Q: The target is a cyclophilin-like fold protein from Enterococcus casseliflavus.

Target sequence: MVITVGQQDFIAKFYENEASKHLINQMPFTLTMSDLNNNEKYYRFSENLPEMTTERPEIIHEGEIMSWNSHTLVLFYQTFTNPYGGYSRIGVIEDPAGLREAMGEEDVEVVFSLENTRE

Starting minibinder: GVSFESEEEREEAERQRREIRARARRTLRLLKELGTDDEEEADEIIFALRIAAHKYLPQDEFAAIVREVAAQ

In silico complex, binder last:
């Protein structure tokens, strides 16, 4: 999977689960994602993703991709100790170098696509 | 616009931040006191509070309040 933020591409792997499959089947798609806490971008879907068991990860790492309560997609661009529940694992950016800078502090357009296609 | 920030503006911002922290703490304590056993509902309310406070409180300050209330 490729996640494009501005002019930068990031390689991600998506886990094998129903919500991840649902998202992969919709690729390519573009979301305008909102900033929260200066450590994550989120987008709330109008239709729920397939439901998944939720967890409360003690530490969330830069590059992690999660859903929140089956209706919100979250991209984390900073590592932090997490007090919040409601997350389910979707995937991870393999090399998040430059991700924080690409995300910025405001709303950002993020493109989710299958492997880099040439021409 | 560009402005010359004054000591008055800085002091007002600090006062507002303290007030927002106090309100967030009170709201989270009330949520805990209501005693909802529905973790999903509690998560939804906390998320809405994070969004409402986002422009006013740094991430670490809100998270610290959440941890503080959870430990009581």
């Amino acid at each position: 999977m490729v996640i494009t933020v501005g002019q930068q591409d990031f390689i991600a792997k998506f886990y094998e689960n129903e919500a991840s499959k649902h998202l992969i089947n919709q690729m390519p798609f573009t979301l305008t994602m909102s900033d929260l806490n200066n450590n994550e971008k989120y987008y709330r879907f109008s239709e729920n993703l397939p439901e998944m068991t939720t967890e409360r990860p003690e530490i969330i790492h830069e590059g992690e991709i999660m859903s929140w309560n089956s209706h919100t997609l979250v991209l984390f661009y900073q590592t932090f100790t997490n007090p919040y529940g409601g997350y389910s694992r979707i995937g991870v950016i393999e090399d998040p170098a430059g991700l924080r800078e690409a995300m910025g502090e405001e709303d950002v357009e993020v493109v989710f696509s299958l492997e880099n296609t040439r021409e | 616009g560009v402005s010359f920030e004054s000591e008055e503006e800085r002091e007002e911002a600090e006062r507002q931040r303290r007030e927002i922290r106090a309100r967030a703490r009170r709201t989270l304590r009330l949520l805990k006191e209501l005693g909802t056993d529905d973790e999903e509902e509690a998560d939804e309310i906390i998320f809405a509070l994070r969004i409402a406070a986002h422009k006013y409180l740094p991430q670490d300050e809100f998270a610290a309040i959440v941890r503080e209330v959870a430990a009581q």

A: Every structure and outcome here is a computed prediction, not a lab result.

Q: Rate the binder mutation E41F as positive, negative or null for affinity.

A: Null, most likely. With either glutamate or phenylalanine at this helix 2 position, the binder cannot be placed reliably on the target. The starting design remains the reference, our best so far.

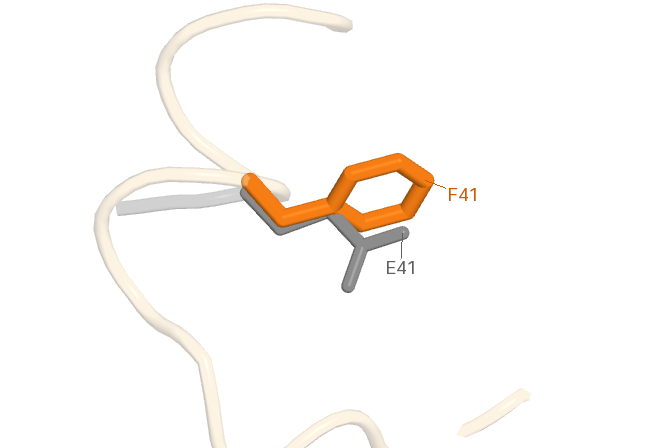
E41F has no target residue near enough to draw; in these close-ups, old side chains are gray, new ones orange and target residues blue. The close-ups each come from a single predicted structure, whose polar contacts are dashed; the text follows the consensus of the predictions, so the two can differ.

Q: What's H54Q likely to do to binding?

A: Likely enhance it. The binder now docks convincingly, with Q54 in helix 2 resting against target L36 and hydrogen-bonding to the backbone of target N37. Glutamine's flexible amide may suit this spot, though histidine has no dependable pose for comparison. H54Q enters the reference.

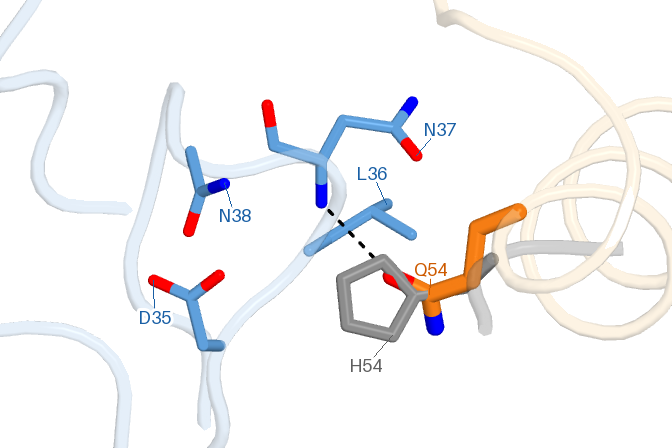
H54Q beside target D35, L36, N37 and N38.

Q: Do D43E, Q59L and R67M compromise binding relative to the reference?

A: Yes, they are predicted to, and the docking becomes uncertain. In the reference, D43 in helix 2 lies against target G85 and hydrogen-bonds to the G86 backbone. In helix 3, Q59 meets target N37 and N39, and R67 bonds to the target's T81 backbone. Leucine and methionine side chains cannot make such polar bonds, but no single mutation can be blamed.

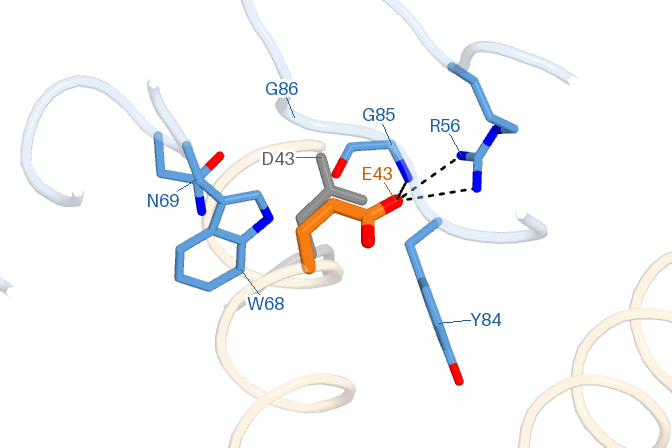
D43E near target W68, N69, G85 and G86.

Q: How do E40W, E44K and F47M affect the favorability of binding?

A: It goes down sharply in the prediction, leaving no reliable pose. All three sit in helix 2. Binder E40 touches target N69, while E44 forms a salt bridge with target R44, leans on W68 and hydrogen-bonds to N69 and H71. F47 nestles among target L36, Y42 and W68. Lysine would face a like charge and methionine removes an aromatic ring, both plausible costs.

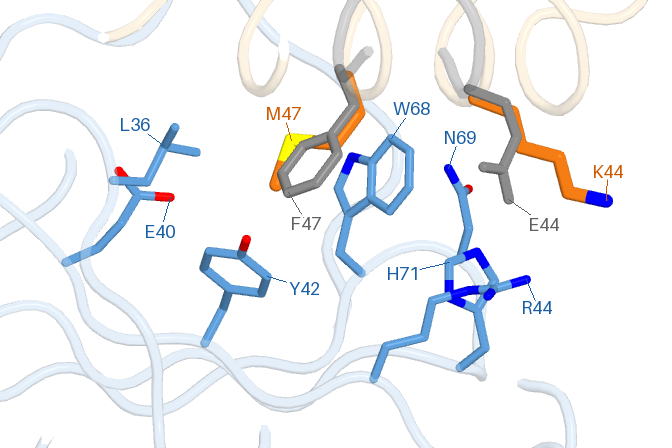
F47M and E44K with target L36, Y42, R44 and W68.

Q: Describe the change in predicted affinity from E44M, Q54M, A63I and R67T.

A: It falls steeply, and the pose is again in doubt. Methionine can reproduce neither E44's salt bridge nor Q54's hydrogen bond, and isoleucine may crowd target P83, where A63 in helix 3 sits. R67's bond to target T81 is also at stake, so the cause is unresolved.

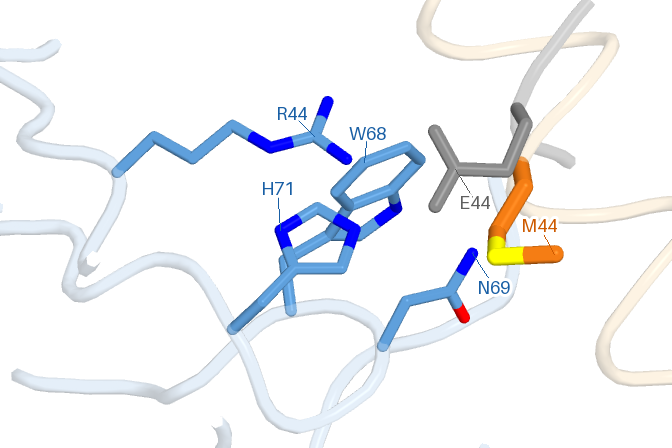
E44M, laid onto the earlier design's pose, near target R44, W68, N69 and H71.

Q: True or false: L30A would favor binding.

A: False; predicted binding is about the same. Neither residue at this helix 1 position keeps in touch with the target. Binder V66 loses its contact with target Y84, at little apparent cost. The reference keeps L30.

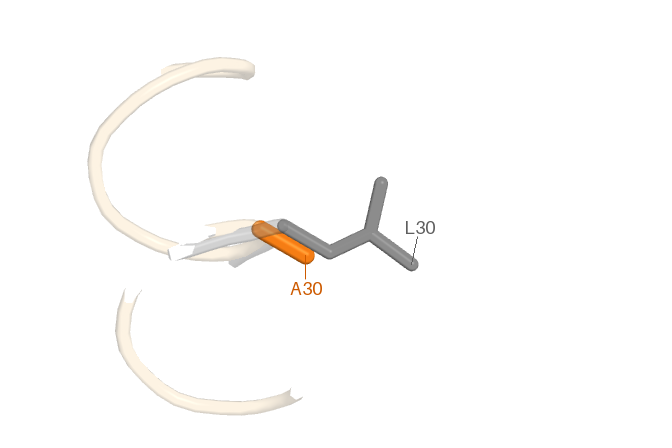
L30A, with no target residue close enough to show.

Q: Rate E40D, D43S, R50H and F62Q for affinity.

A: Strongly negative, most likely, with no trustworthy docking. R50 in helix 2 normally lies along target L36 and Y84, pairs with the target's E40 and hydrogen-bonds to Y87. Histidine probably lacks the reach and charge for this. Binder F62, in helix 3, also gives up the ring it sets against target Y84, and the shorter side chains at 40 and 43 may contribute.

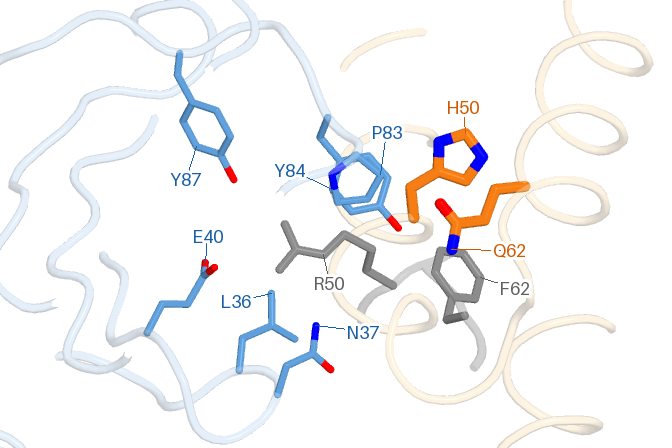
R50H and F62Q near target L36, E40, Y84 and Y87.

Q: What are D43A and A63M likely to do to binding?

A: Likely diminish it greatly, and the binder's placement becomes unclear. Alanine cannot make D43's hydrogen bond to the target's G86 backbone, and methionine may be too large beside target P83. Either could be responsible.

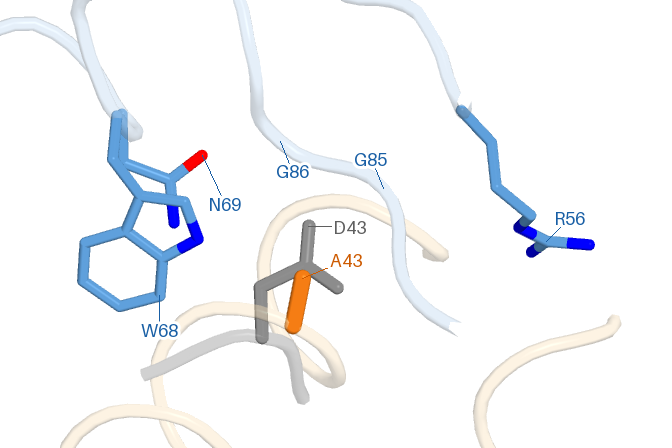
D43A near target N69, G85 and G86.

Q: Do Q59Y, F62L, V66I and R67K compromise binding?

A: Yes, severely in the prediction, which finds no convincing pose. These positions line helix 3: 59 faces target N37 and N39, while 62, 66 and 67 cover the target loop carrying T81, P83 and Y84. Even conservative swaps, made together, may spoil that fit.

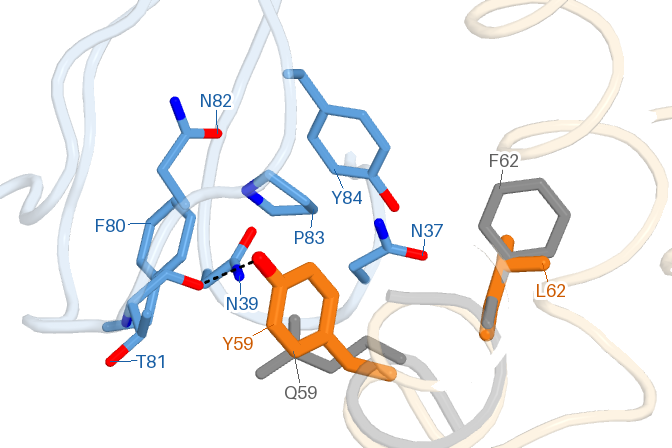
Q59Y and F62L with target N37, N39, P83 and Y84.

Q: How do I51V, Q54H and F62L affect the favorability of binding?

A: It is predicted to go down, though the binder stays docked. In helix 2, V51 only grazes target L36 and Y42, as isoleucine does. H54 still meets target L36 and bonds to the backbones of D35 and N37, so histidine can fit here. The visible losses are L62's much slighter contact with target Y84 and binder E44's hydrogen bond to target N69.

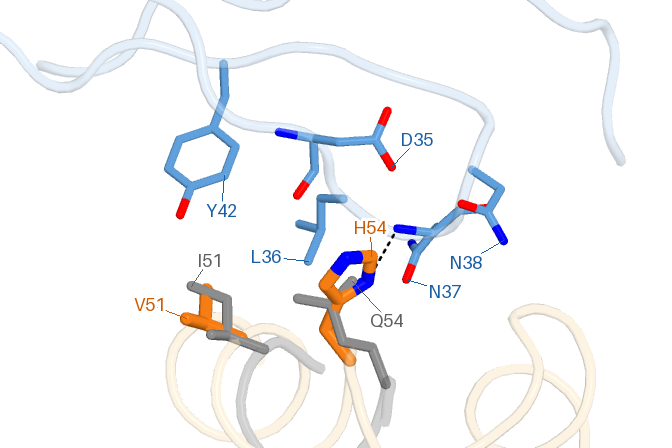
Q54H and I51V beside target D35, L36, N37 and Y42.

Q: Describe the change in predicted affinity from E40Y, D43N, R50N and R67P.

A: It falls. Y40 keeps the contacts with target N69, and N43 shifts to target W68 and N69. N50 hydrogen-bonds to target N37 and Y84 but loses arginine's salt bridge and its contact with L36. P67 trades the bond to target T81 for contact with P83, and may strain helix 3. Losing R50 is a plausible cause, but is not isolated.

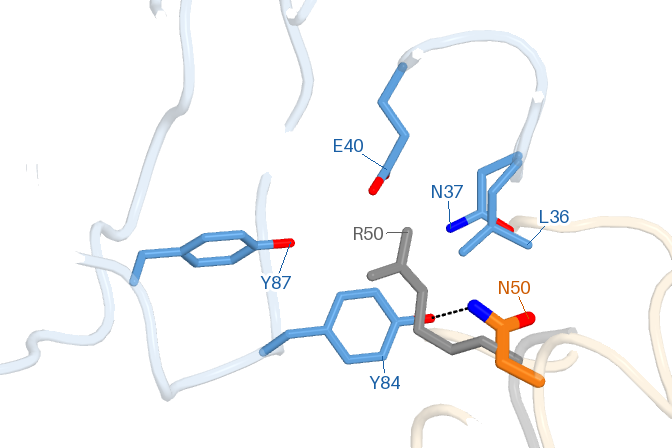
R50N among target L36, N37, E40, Y84 and Y87.

Q: True or false: A42I with Q59H would favor binding.

A: True, as predicted. Position 42 in helix 2 stays clear of the target. H59 keeps contact with target N37, adds F80 and Y84, and hydrogen-bonds to N39 and Y84, while binder R50 gains a bond to target N37. A polar ring seems suited to this mix of amides and aromatics, although histidine is not tested alone. Both mutations join the reference.

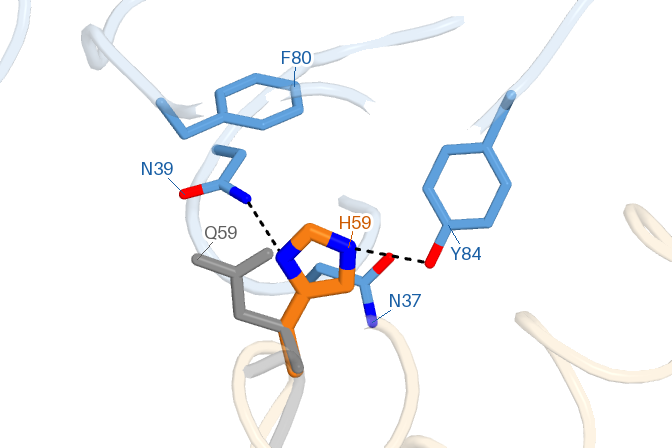
Q59H with target N37, N39, F80 and Y84.

Q: Rate E40K with F62L for affinity.

A: Negative, most likely. K40 retains the contacts with target N69 and adds a salt bridge to target E51. But L62 again only brushes target Y84, and binder R50 loses its bond to target N37. The recurring setback with F62L suggests that the aromatic ring matters.

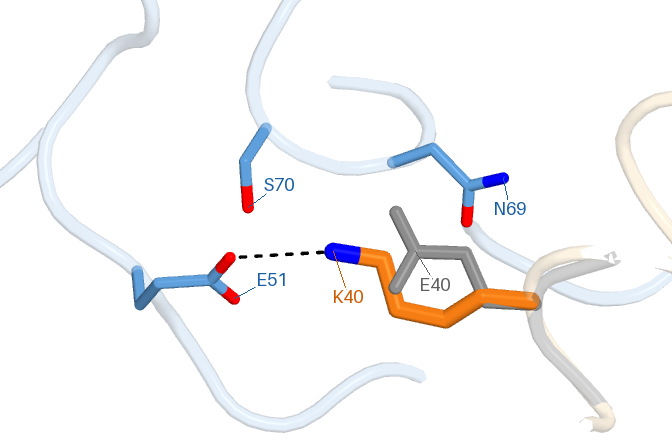
E40K near target E51, N69 and S70.

Q: What's D43N likely to do to binding?

A: Likely enhance it. Aspartate sits by target G85 and G86, whereas asparagine leans on target W68 and hydrogen-bonds to N69. A neutral amide, able to both donate and accept hydrogen bonds, probably suits the tryptophan's neighborhood better than a charge. Its earlier losing combination evidently hid a useful mutation, and the reference now takes N43.

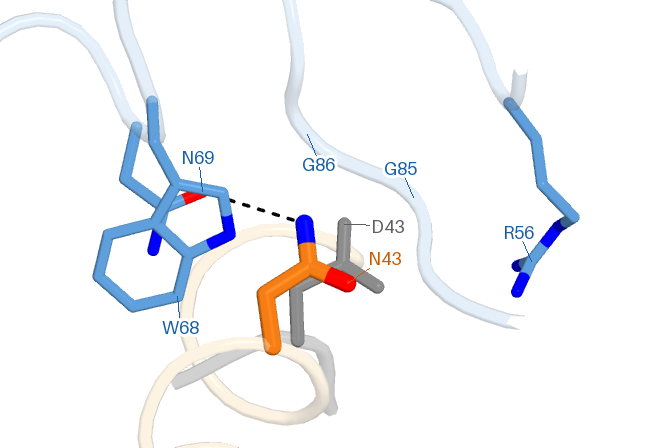
D43N with target W68, N69, G85 and G86.

Q: Do E40F and R67M compromise binding?

A: Yes, that is the prediction. F40 keeps its backbone bond to target N69 and also reaches H71, binder N43 gains contact with N69, and M67 exchanges the bond to target T81 for contact with P83. However, binder H59 loses its hold on target Y84, and R50 its bond to target N37. These losses may outweigh the new contacts.

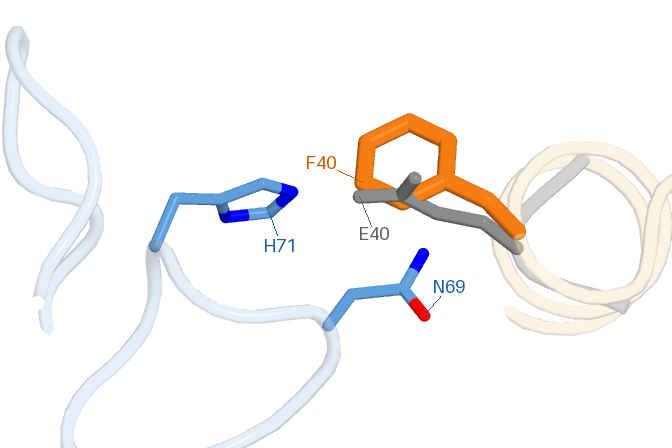
E40F beside target N69 and H71.

Q: How do V2P, I51V and A52S affect the favorability of binding?

A: It is predicted to go up, and all three are carried forward. Position 2, in a loop, and position 52, in helix 2, make no lasting contact. V51 skims target L36 and no longer reaches Y42. The contacts don't explain this gain.

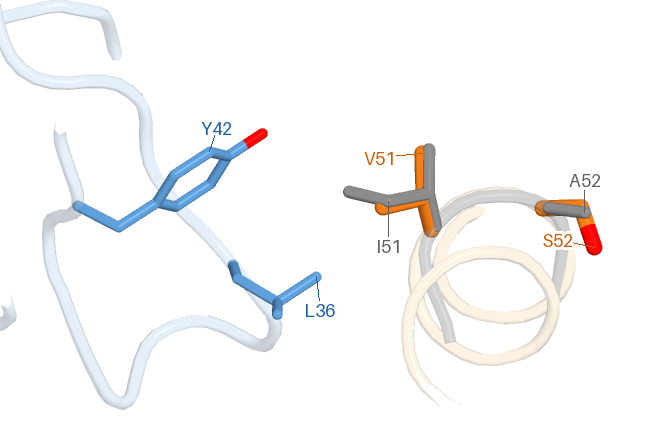
I51V and A52S near target L36 and Y42.

Q: Describe the change in predicted affinity from A70E.

A: It holds about steady. Alanine at this helix 3 position makes no regular contact, whereas glutamate forms a salt bridge with target R56. Meanwhile, binder H59 loses its bond to target N39. That may offset the gain, or the bridge may be worth little in competition with water. The reference is unchanged.

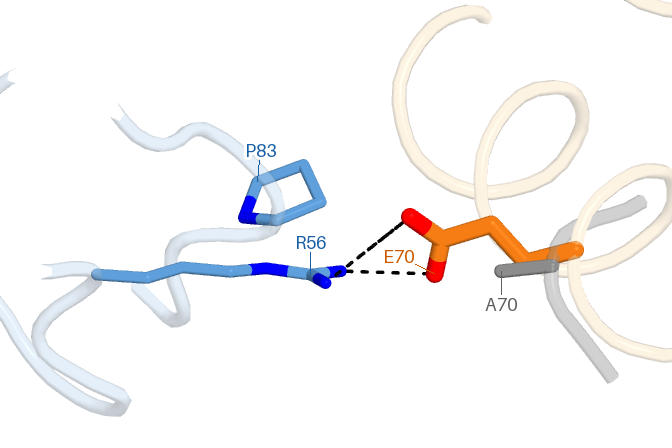
A70E near target R56 and P83.

Q: True or false: A13H, D60E, R67F and A70E together would favor binding.

A: True, according to the prediction. H13 in helix 1 and E60 in helix 3 stay off the interface. R67 has only a glancing contact with target T81 and P83 in this reference, while F67 lies against both, and E70 again pairs with target R56. Binder H59 gains a bond to the target's T81 backbone but loses those to N39 and Y84, and R50 loses its bond to target N37. Since A70E alone changes little, phenylalanine covering the proline is an appealing explanation, though unproven. All four are kept.

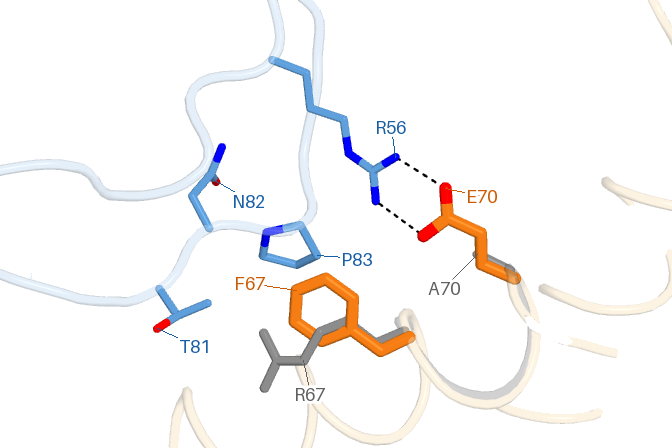
R67F and A70E with target R56, T81, N82 and P83.

Q: Which design comes out best overall?

A: That last one, with a confidently modelled interface and far better predicted binding than the start: GPSFESEEEREEHERQRREIRARARRTLRLLKELGTDDEEEINEIIFALRVSAQKYLPHEEFAAIVFEVEAQ

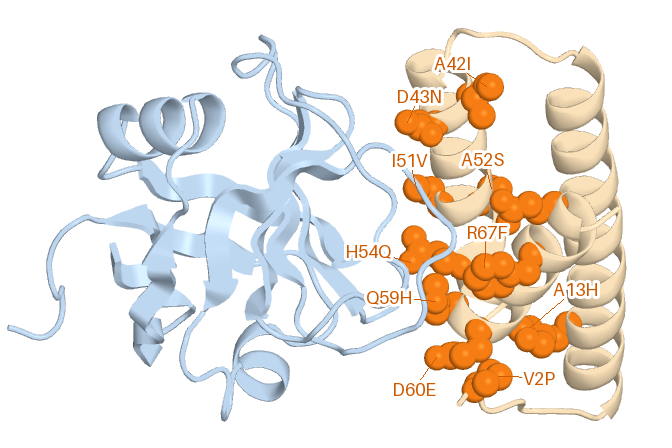
The final complex, with the target pale blue, the binder pale orange and side chains that differ from the start as orange spheres.

Q: What does this target want from a binder?

A: On helix 2, the predictions favor neutral amides at 43, by target W68 and N69, and at 54, by target L36 and N37. These preferences are the clearest, since each improves the design alone. The best design also keeps acidic E44 opposite target R44, aromatic F47 against target L36, Y42 and W68, and long, basic R50 reaching the target's E40. Binder E40 holds target N69, partly through its backbone, and I46 adds nonpolar contact with target Y84.

On helix 3, they favor histidine at 59 near target N37 and F80, and phenylalanines at 62 and 67 against target Y84 and P83. Compact A63 and V66 also cover P83, while E70's salt bridge to target R56 looks optional.

They argue against replacing binder E40, E44, F47, R50 or F62, or enlarging A63, though all that evidence comes from combined mutations. An extra contact is no guarantee of better predicted binding, especially when others are lost.